Interviewer: The target is a peptidylprolyl isomerase from a Gammaproteobacteria bacterium: MNQPKTIGANKVITIQYSLTNTDGVVVREASGKAVIYLHGAGVLFPKLERELESHTIGDIVTARLLPEDAFGKRDVDLLHKVPLDELPPEDTIEAGSSITGSDEDGNEITFSVTAIEDGVASLDGNHPLAGQSLIFEVEIQAIRDATAEEIREGKISNQNY

The starting design is an 82-residue minibinder: QSPIAKALRHFSARTLERMLDALDELIEELKELIEEEDDEELKEILREAEKLRAAVSIALMMSPPAAYESDEREKRIPFRFR

This is the structural model for those sequences.
């Protein structure tokens, strides 16, 4: 009889989760679809993986993540004020609009227009959940050994290409 | 880094949920077919479906919830930021 499997390196884990912020606002309900991942492959937040380590099937884990553990602190460098006449000539730019730009390296950044005052738009490029502390409530539903191919590729048959 | 992971980041939570539903149905049907007939091509398709399903489930976990998303008709406005 084998020991109960526990979460660790080279294990493929099936979890269900719910996510709330520290104000109790539900970000995603528990009835969401299961997540299947290769533990240690860096696909989950590192602190979340650490909190799941060594748990077994049937465990319910509460993981509390500070902004720096999750979507990051709010970055003031992603806040900009831009005159409307310097923005693309769109006739529907208003508070709540989205504007997509590129940084120096060609990375796409989506900005939300948070305000327009005196012909100047306030733009916010932060992730919508940046600055929020998050609570993951996780149920461990299954644990299996990764195959040799999964270990070699560094992830469950899912390559994040 | 991967092309699939990059593409998935552009999809709404609603689209990702629909993909998971479809993939779950496909995977279930493939497993039933493989149980009836041990076919290597079906097993290969199952492995690819499971790969995609895992990537989609991670993308959904990382996406904003539907309540935080913009109207899907909202236009992207290209802008080079300095």
């Amino acid at each position: 009889m084998n020991q109960p499997k526990t979460i660790g390196a080279n294990k493929v884990i099936t979890i269900q989760y719910s996510l709330t912020n520290t104000d109790g606002v539900v970000v995603r309900e528990a009835s969401g679809k299961a997540v299947i991942y290769l533990h240690g492959a860096g696909v989950l937040f590192p602190k979340l993986e650490r909190e799941l380590e060594s748990h077994t099937i049937g465990d319910i884990v509460t993981a509390r993540l500070l902004p720096e553990d999750a979507f990051g602190k709010r970055d003031v460098d992603l806040l900009h004020k831009v005159p409307l006449d310097e923005l693309p000539p769109e006739d529907t730019i208003e508070a709540g609009s989205s504007i997509t730009g590129s940084d120096e390296d060609g990375n796409e950044i989506t900005f939300s227009v948070t305000a327009i005052e005196d012909g100047v738009a306030s733009l916010d490029g932060n992730h919508p959940l940046a600055g929020q502390s998050l609570i993951f409530e996780v149920e461990i539903q299954a644990i299996r050994d990764a195959t040799a191919e999964e270990i070699r590729e560094g992830k469950i048959s899912n390559q994040n290409y | 880094q991967s092309p699939i992971a990059k593409a998935l980041r552009h999809f709404s939570a609603r689209t990702l949920e629909r993909m998971l539903d479809a993939l779950d149905e496909l995977i279930e049907e493939l497993k039933e077919l493989i149980e009836e007939e041990d076919d290597e091509e079906l097993k290969e398709i199952l492995r690819e479906a499971e790969k995609l399903r895992a990537a989609v489930s991670i993308a959904l976990m990382m996406s904003p919830p539907a309540a935080y998303e913009s109207d899907e008709r909202e236009k992207r406005i290209p802008f080079r930021f300095r």

How does it sit?

Designer: Its third helix lays Ile58, Met61 and Met62 against a hydrophobic patch that includes the target's Tyr17, Val43, Leu44 and Phe45. Its second helix forms salt bridges with target Lys33, and its closing strand pairs with the target's backbone at Ser102. Every structure and outcome here is a computed prediction, not a measurement.

Interviewer: What does Arg53Ser/Ala55Gly/Leu60Ile do?

Designer: The predicted effect is negative, so the starting design stays the parent, the one we build on. Ser53 loses arginine's hydrogen bond to the backbone of target Ala34, while Ile60 keeps leucine's contacts with target Arg28. Position 55 makes no lasting contact either way, but glycine there may loosen the helix.

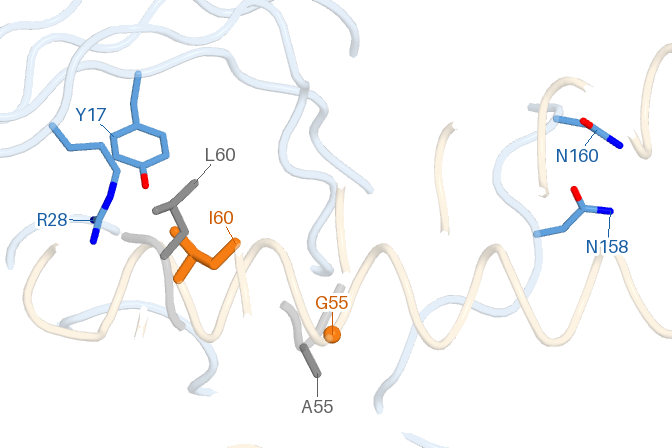
Leu60Ile and Ala55Gly with target Tyr17, Arg28 and Asn158, showing old side chains in gray, new ones in orange and the target in blue. Only one of the repeated predictions is pictured each time, with dashes for its possible hydrogen bonds; the text counts only contacts that most of the models share.

Interviewer: And Ile58Asp/Met62Gln/Glu74Phe?

Designer: It ranks far lower, with no reliable binding arrangement. In the parent, Ile58 touches target Val43, Met62 meets Leu44, Phe45 and Phe71, and Glu74 lies against Ser98. Putting a charge and an amide into the hydrophobic patch is the likely problem.

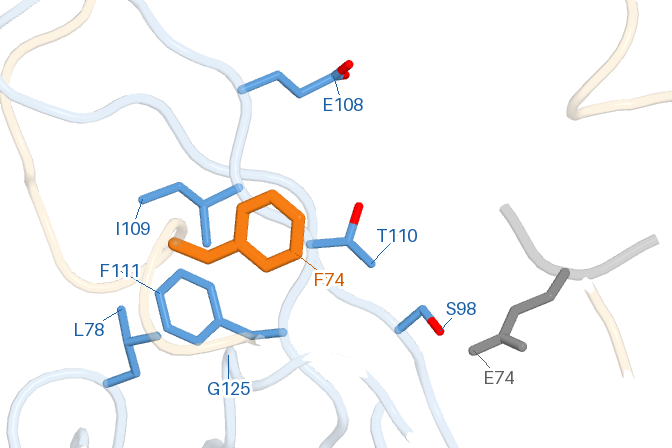
Glu74Phe overlaid on the parent's pose, with target Ser98, Glu108 and Thr110.

Interviewer: What about Met61Ala/Phe81Lys?

Designer: Binding is predicted to be much weaker, and the binder's placement becomes uncertain. Met61 fills the pocket formed by target Tyr17, Val35, Leu44 and Phe136, while Phe81 rests against His80 and Phe111. Alanine would leave a cavity and lysine would put a charge on a ring-lined surface, so either could be responsible.

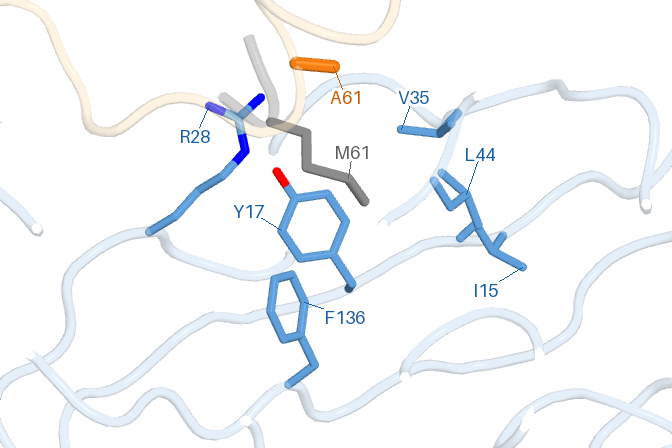
Met61Ala with target Tyr17, Val35, Leu44 and Phe136.

Interviewer: How does Met61Phe/Met62Tyr/Phe79Leu fare?

Designer: It ranks higher and becomes the parent. Phe61 keeps target Tyr17, Leu44 and Phe136 as neighbors, reaches Phe45 and Leu48, and adds a backbone hydrogen bond to Arg28. Tyr62 still meets Phe45 and Phe71, and gains hydrogen bonds to Val43's backbone and, through its own backbone, to His127. Leu79 preserves the contacts with target Leu87 and Ile99. The rings probably fill the patch better than methionines, though no replacement is isolated.

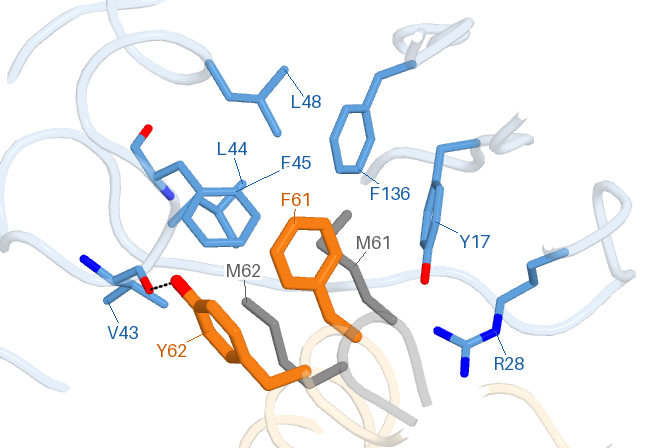
Met61Phe and Met62Tyr with target Tyr17, Val43, Phe45 and Leu48.

Interviewer: What happens with Glu50Thr/Lys51Glu/Ser70Pro?

Designer: This variant is predicted to bind more tightly, and all three carry forward. Glu50 only grazes target Tyr161, whereas Thr50 settles against Ile156 and Ser157. Glu51 keeps Ser157, adds Lys155 and forms a backbone hydrogen bond with Ile156, despite the like charge of target Glu153 nearby. Pro70 gives up serine's faint contacts. I infer a better grip on the target's C-terminal tail, where binder Lys31 and Leu46 now meet Gln159.

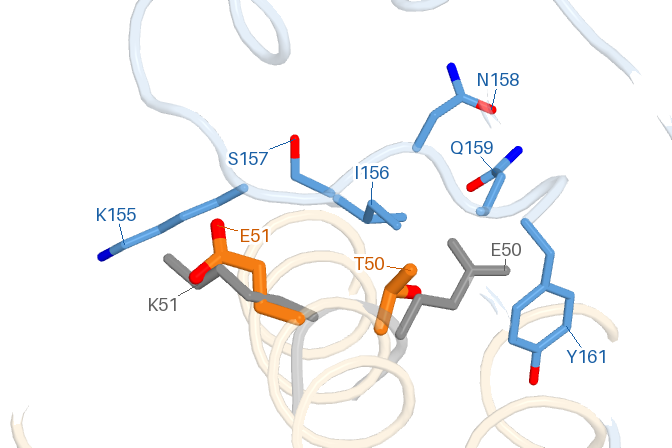
Lys51Glu and Glu50Thr with target Lys155, Ile156 and Ser157.

Interviewer: And Leu46Arg/Phe61Lys/Tyr68Phe?

Designer: The predicted effect is strongly negative, leaving no trustworthy model of the complex. Leu46 touches target Gln159 in the parent, and Tyr68 has no consistent partner. The main suspect is Lys61, which would bury a charge in the pocket phenylalanine fills.

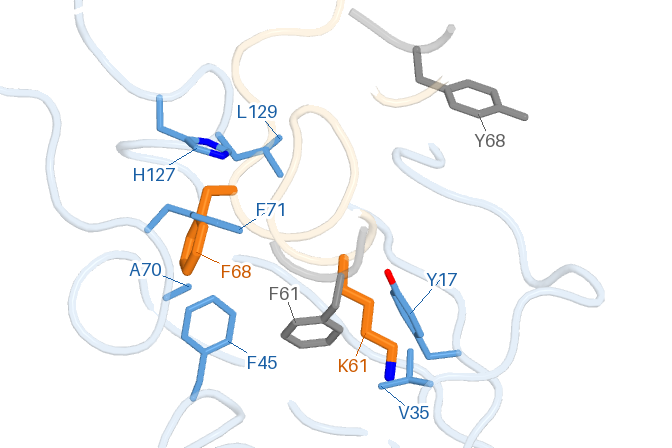
Phe61Lys and Tyr68Phe overlaid on the parent's pose, with target Tyr17, Phe45 and Leu129.

Interviewer: What does Arg47Met/Arg76Tyr do?

Designer: The ranking is essentially unchanged, so the parent stays. Met47 touches target Ser157 just as arginine does. Tyr76 leans on target Thr100 and hydrogen-bonds to Ser102, where Arg76 is unengaged. Extra contacts need not bring a predicted gain.

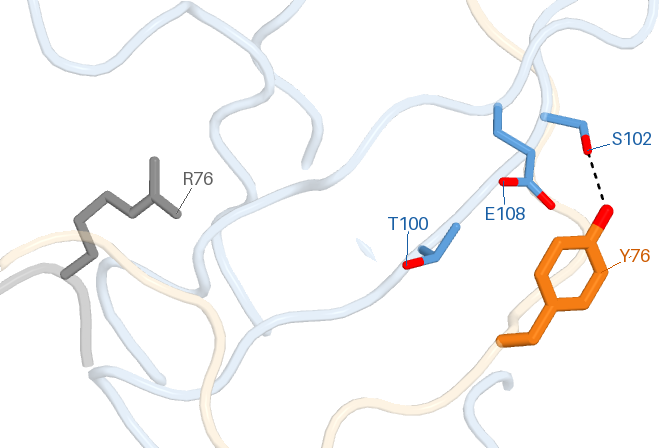
Arg76Tyr with target Thr100, Ser102 and Glu108, the parent overlaid on the variant's pose.

Interviewer: How about Arg47Lys/Ala54Val/Tyr62Val?

Designer: It is predicted to bind far more weakly. Lys47 adds a salt bridge to target Glu149, and Val54 touches Ile36 as well as Ile156. But Val62 loses tyrosine's contacts with Phe45 and Phe71 and its hydrogen bonds to the backbone of Val43 and Phe45. Binder Glu51 also loses its bond to Ile156. Valine is probably too short at 62, hydrophobic though it is.

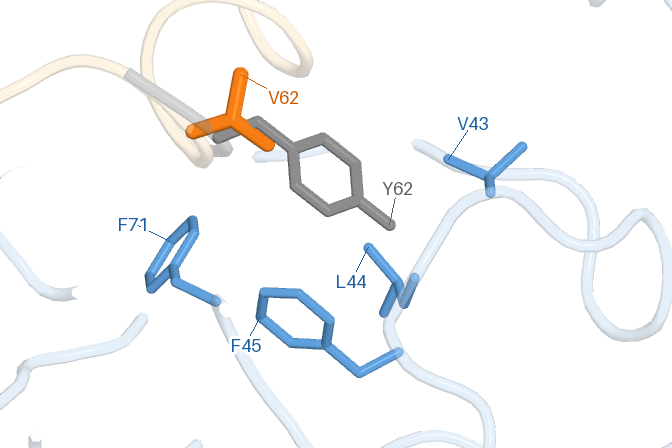
Tyr62Val with target Val43, Leu44, Phe45 and Phe71.

Interviewer: And Ser57Trp/Tyr68Arg/Ile77Thr?

Designer: That ranks much lower, and no dependable pose emerges. Neither Tyr68 nor Ile77 holds the target in the parent, but Ser57 hydrogen-bonds to the backbone of target Ile36. That close approach probably leaves no room for tryptophan.

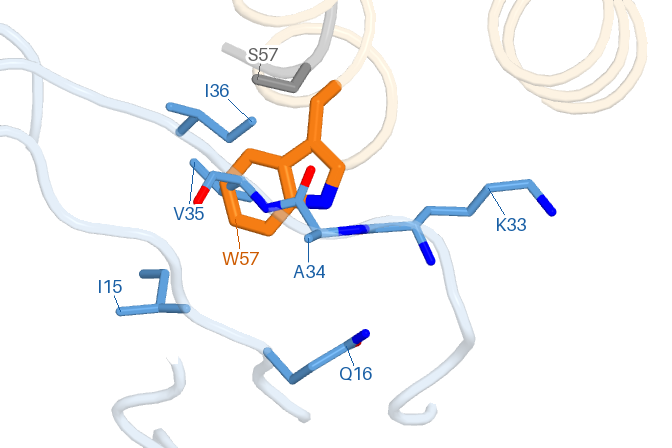
Ser57Trp overlaid on the parent's pose, with target Ala34, Val35 and Ile36.

Interviewer: What comes of Arg53Met/Pro65Thr/Glu69Ser?

Designer: The predicted effect is neutral. Met53 keeps arginine's contact with target Ile36 but drops the Ala34 hydrogen bond. Thr65 loses proline's contacts with Val27 and Leu129, and position 69 stays uninvolved. The Ala34 bond thus looks dispensable, so losing it may not explain the earlier Ser53 variant.

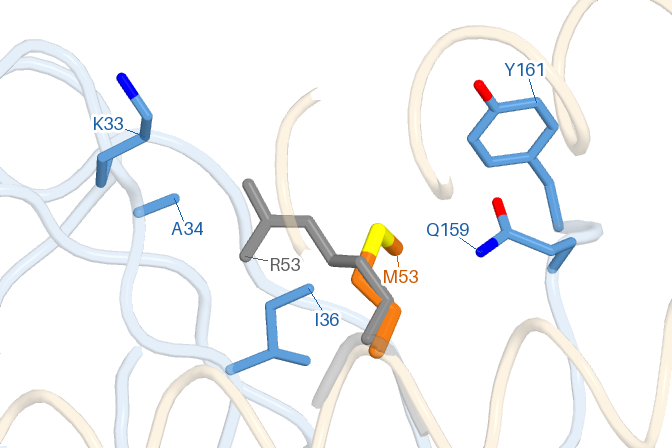
Arg53Met with target Lys33, Ala34 and Ile36.

Interviewer: And Glu72Gln/Arg76Trp/Arg80Tyr?

Designer: It ranks about level with the parent. None of the original residues holds the target. Gln72 brushes target Ser98, Trp76 rests on Thr100, and Tyr80 finds no partner. Again a ring at 76 brings no evident benefit, perhaps because this edge is exposed.

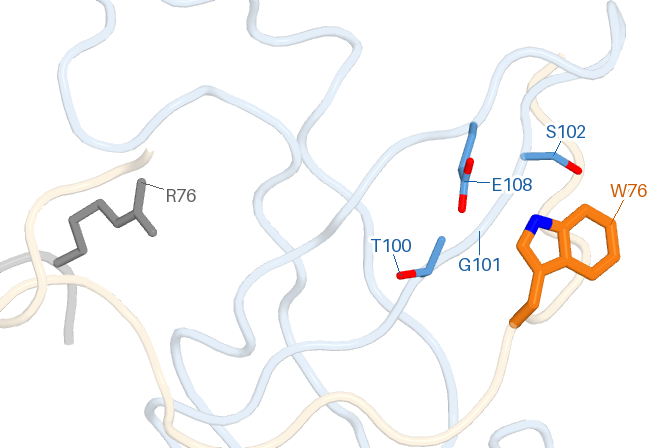
Arg76Trp with target Thr100, Ser102 and Glu108, the parent overlaid on the variant's pose.

Interviewer: How does Lys31Phe/Arg53Tyr/Ser57Lys fare?

Designer: Predicted binding weakens sharply, with no convincing placement. In the parent, Lys31 touches target Gln159, while Arg53 and Ser57 engage the stretch from Ala34 to Ile36. Like tryptophan, lysine may crowd position 57, though the two new rings could contribute.

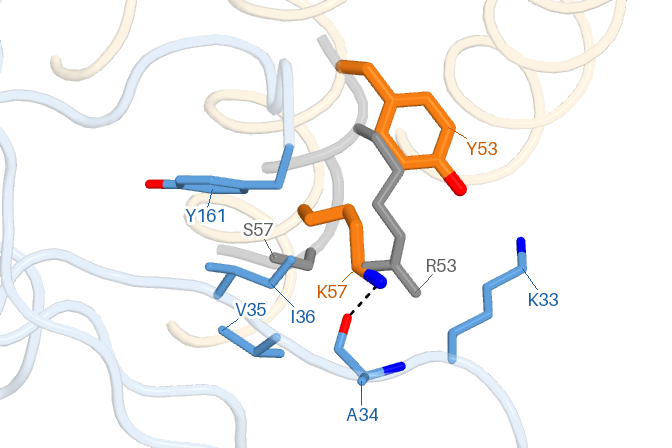
Ser57Lys and Arg53Tyr with target Ala34, Val35 and Ile36.

Interviewer: What about Asp21Gln/Phe61Tyr/Glu72Tyr?

Designer: This falls far below the parent, and its pose is uncertain. Gln21 cannot keep aspartate's salt bridge with target Lys33, and Tyr61 would push a hydroxyl into the hydrophobic pocket. Either could be costly. Glu72 has no regular contact to lose.

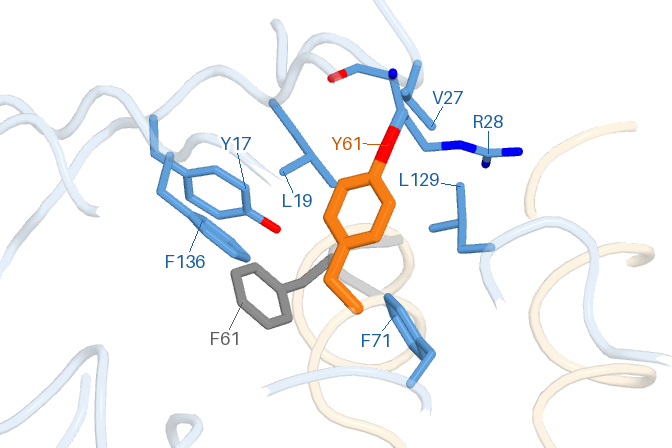
Phe61Tyr with target Tyr17, Leu19, Leu129 and Phe136.

Interviewer: And Pro64Ala/Asp71Ala?

Designer: Predicted binding hardly changes. Ala64 touches target Pro128 as proline does, and Ala71 gains a backbone hydrogen bond with Gly96 where aspartate has none. These loop positions seem not to depend on their original side chains.

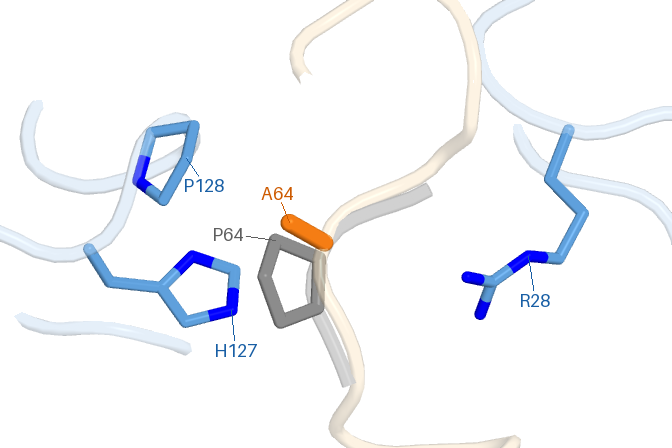
Pro64Ala with target Arg28, His127 and Pro128.

Interviewer: What does Leu20Asn/Glu51His/Glu72Gly do?

Designer: The ranking stays about the same. Asn20 still touches target Lys33, and position 72 remains free. His51 removes the like-charge pairing with target Glu153 and loses Ser157, but keeps Lys155 and the backbone bond to Ile156. That bond may matter more than the charge at 51.

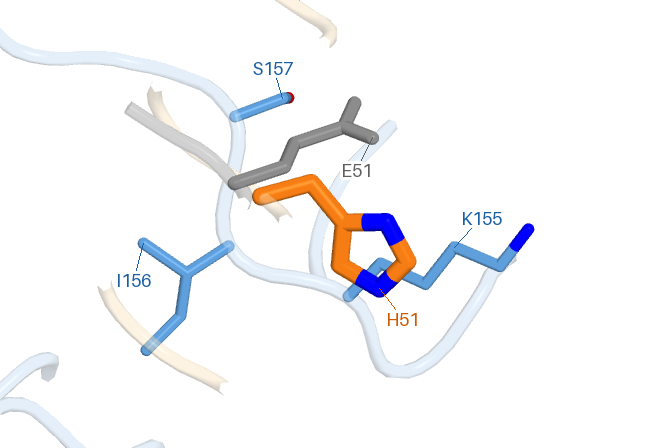
Glu51His with target Lys155, Ile156 and Ser157.

Interviewer: And Ser57Gly/Ala67Gln?

Designer: The predicted effect is positive, and both are kept. Gly57 gives up serine's hydrogen bond to target Ile36 and only skims Val35. Gln67 hydrogen-bonds to the backbone of target Val27, where alanine has no lasting contact. Glycine fits the idea that space at 57 is tight, but the gain could come from either replacement.

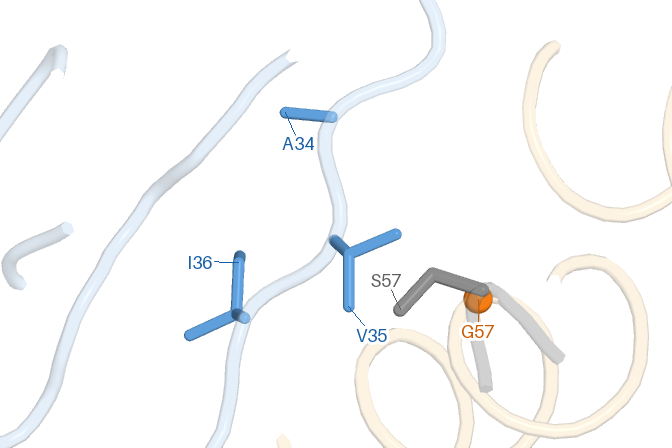
Ser57Gly with target Ala34, Val35 and Ile36.

Interviewer: Which design is best overall?

Designer: That one, which ranks far above the start and has a confidently predicted interface. It carries Glu50Thr/Lys51Glu/Ser57Gly/Met61Phe/Met62Tyr/Ala67Gln/Ser70Pro/Phe79Leu: QSPIAKALRHFSARTLERMLDALDELIEELKELIEEEDDEELKEILREATELRAAVGIALFYSPPAQYEPDEREKRIPLRFR

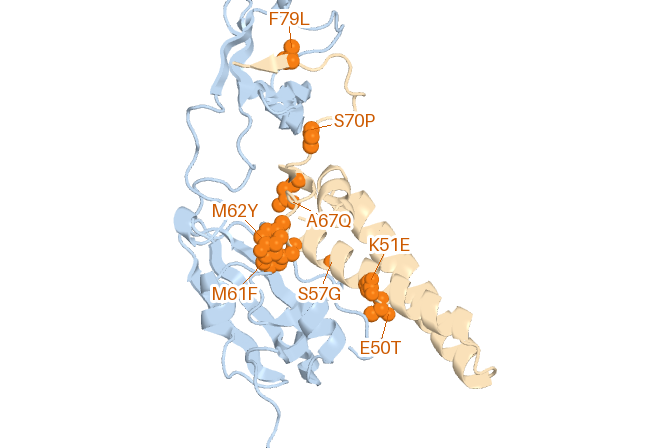
The final complex, with the target in pale blue, the binder in pale orange and side chains that differ from the start as orange spheres.

Interviewer: So what does this target want from a binder?

Designer: The predictions favor a hydrophobic center on the third helix: phenylalanine at 61 in the pocket around target Tyr17 and Phe136, tyrosine at 62 against Phe45 and Phe71, and isoleucine at 58 against Val43. Position 57 appears to need a very small residue.

Around that center, they favor Thr50 and the backbone of 51 holding the target's tail, Gln67 reaching Val27, Asp21 pairing with Lys33, and hydrophobic residues at 79 and 81 against target Leu87 and Phe111. Binder positions 47, 64, 72 and 76 look tolerant.

They argue against bulk at 57, short or charged residues in the hydrophobic patch, and possibly even a hydroxyl at 61. Since replacements always come in groups, each of these preferences is an inference.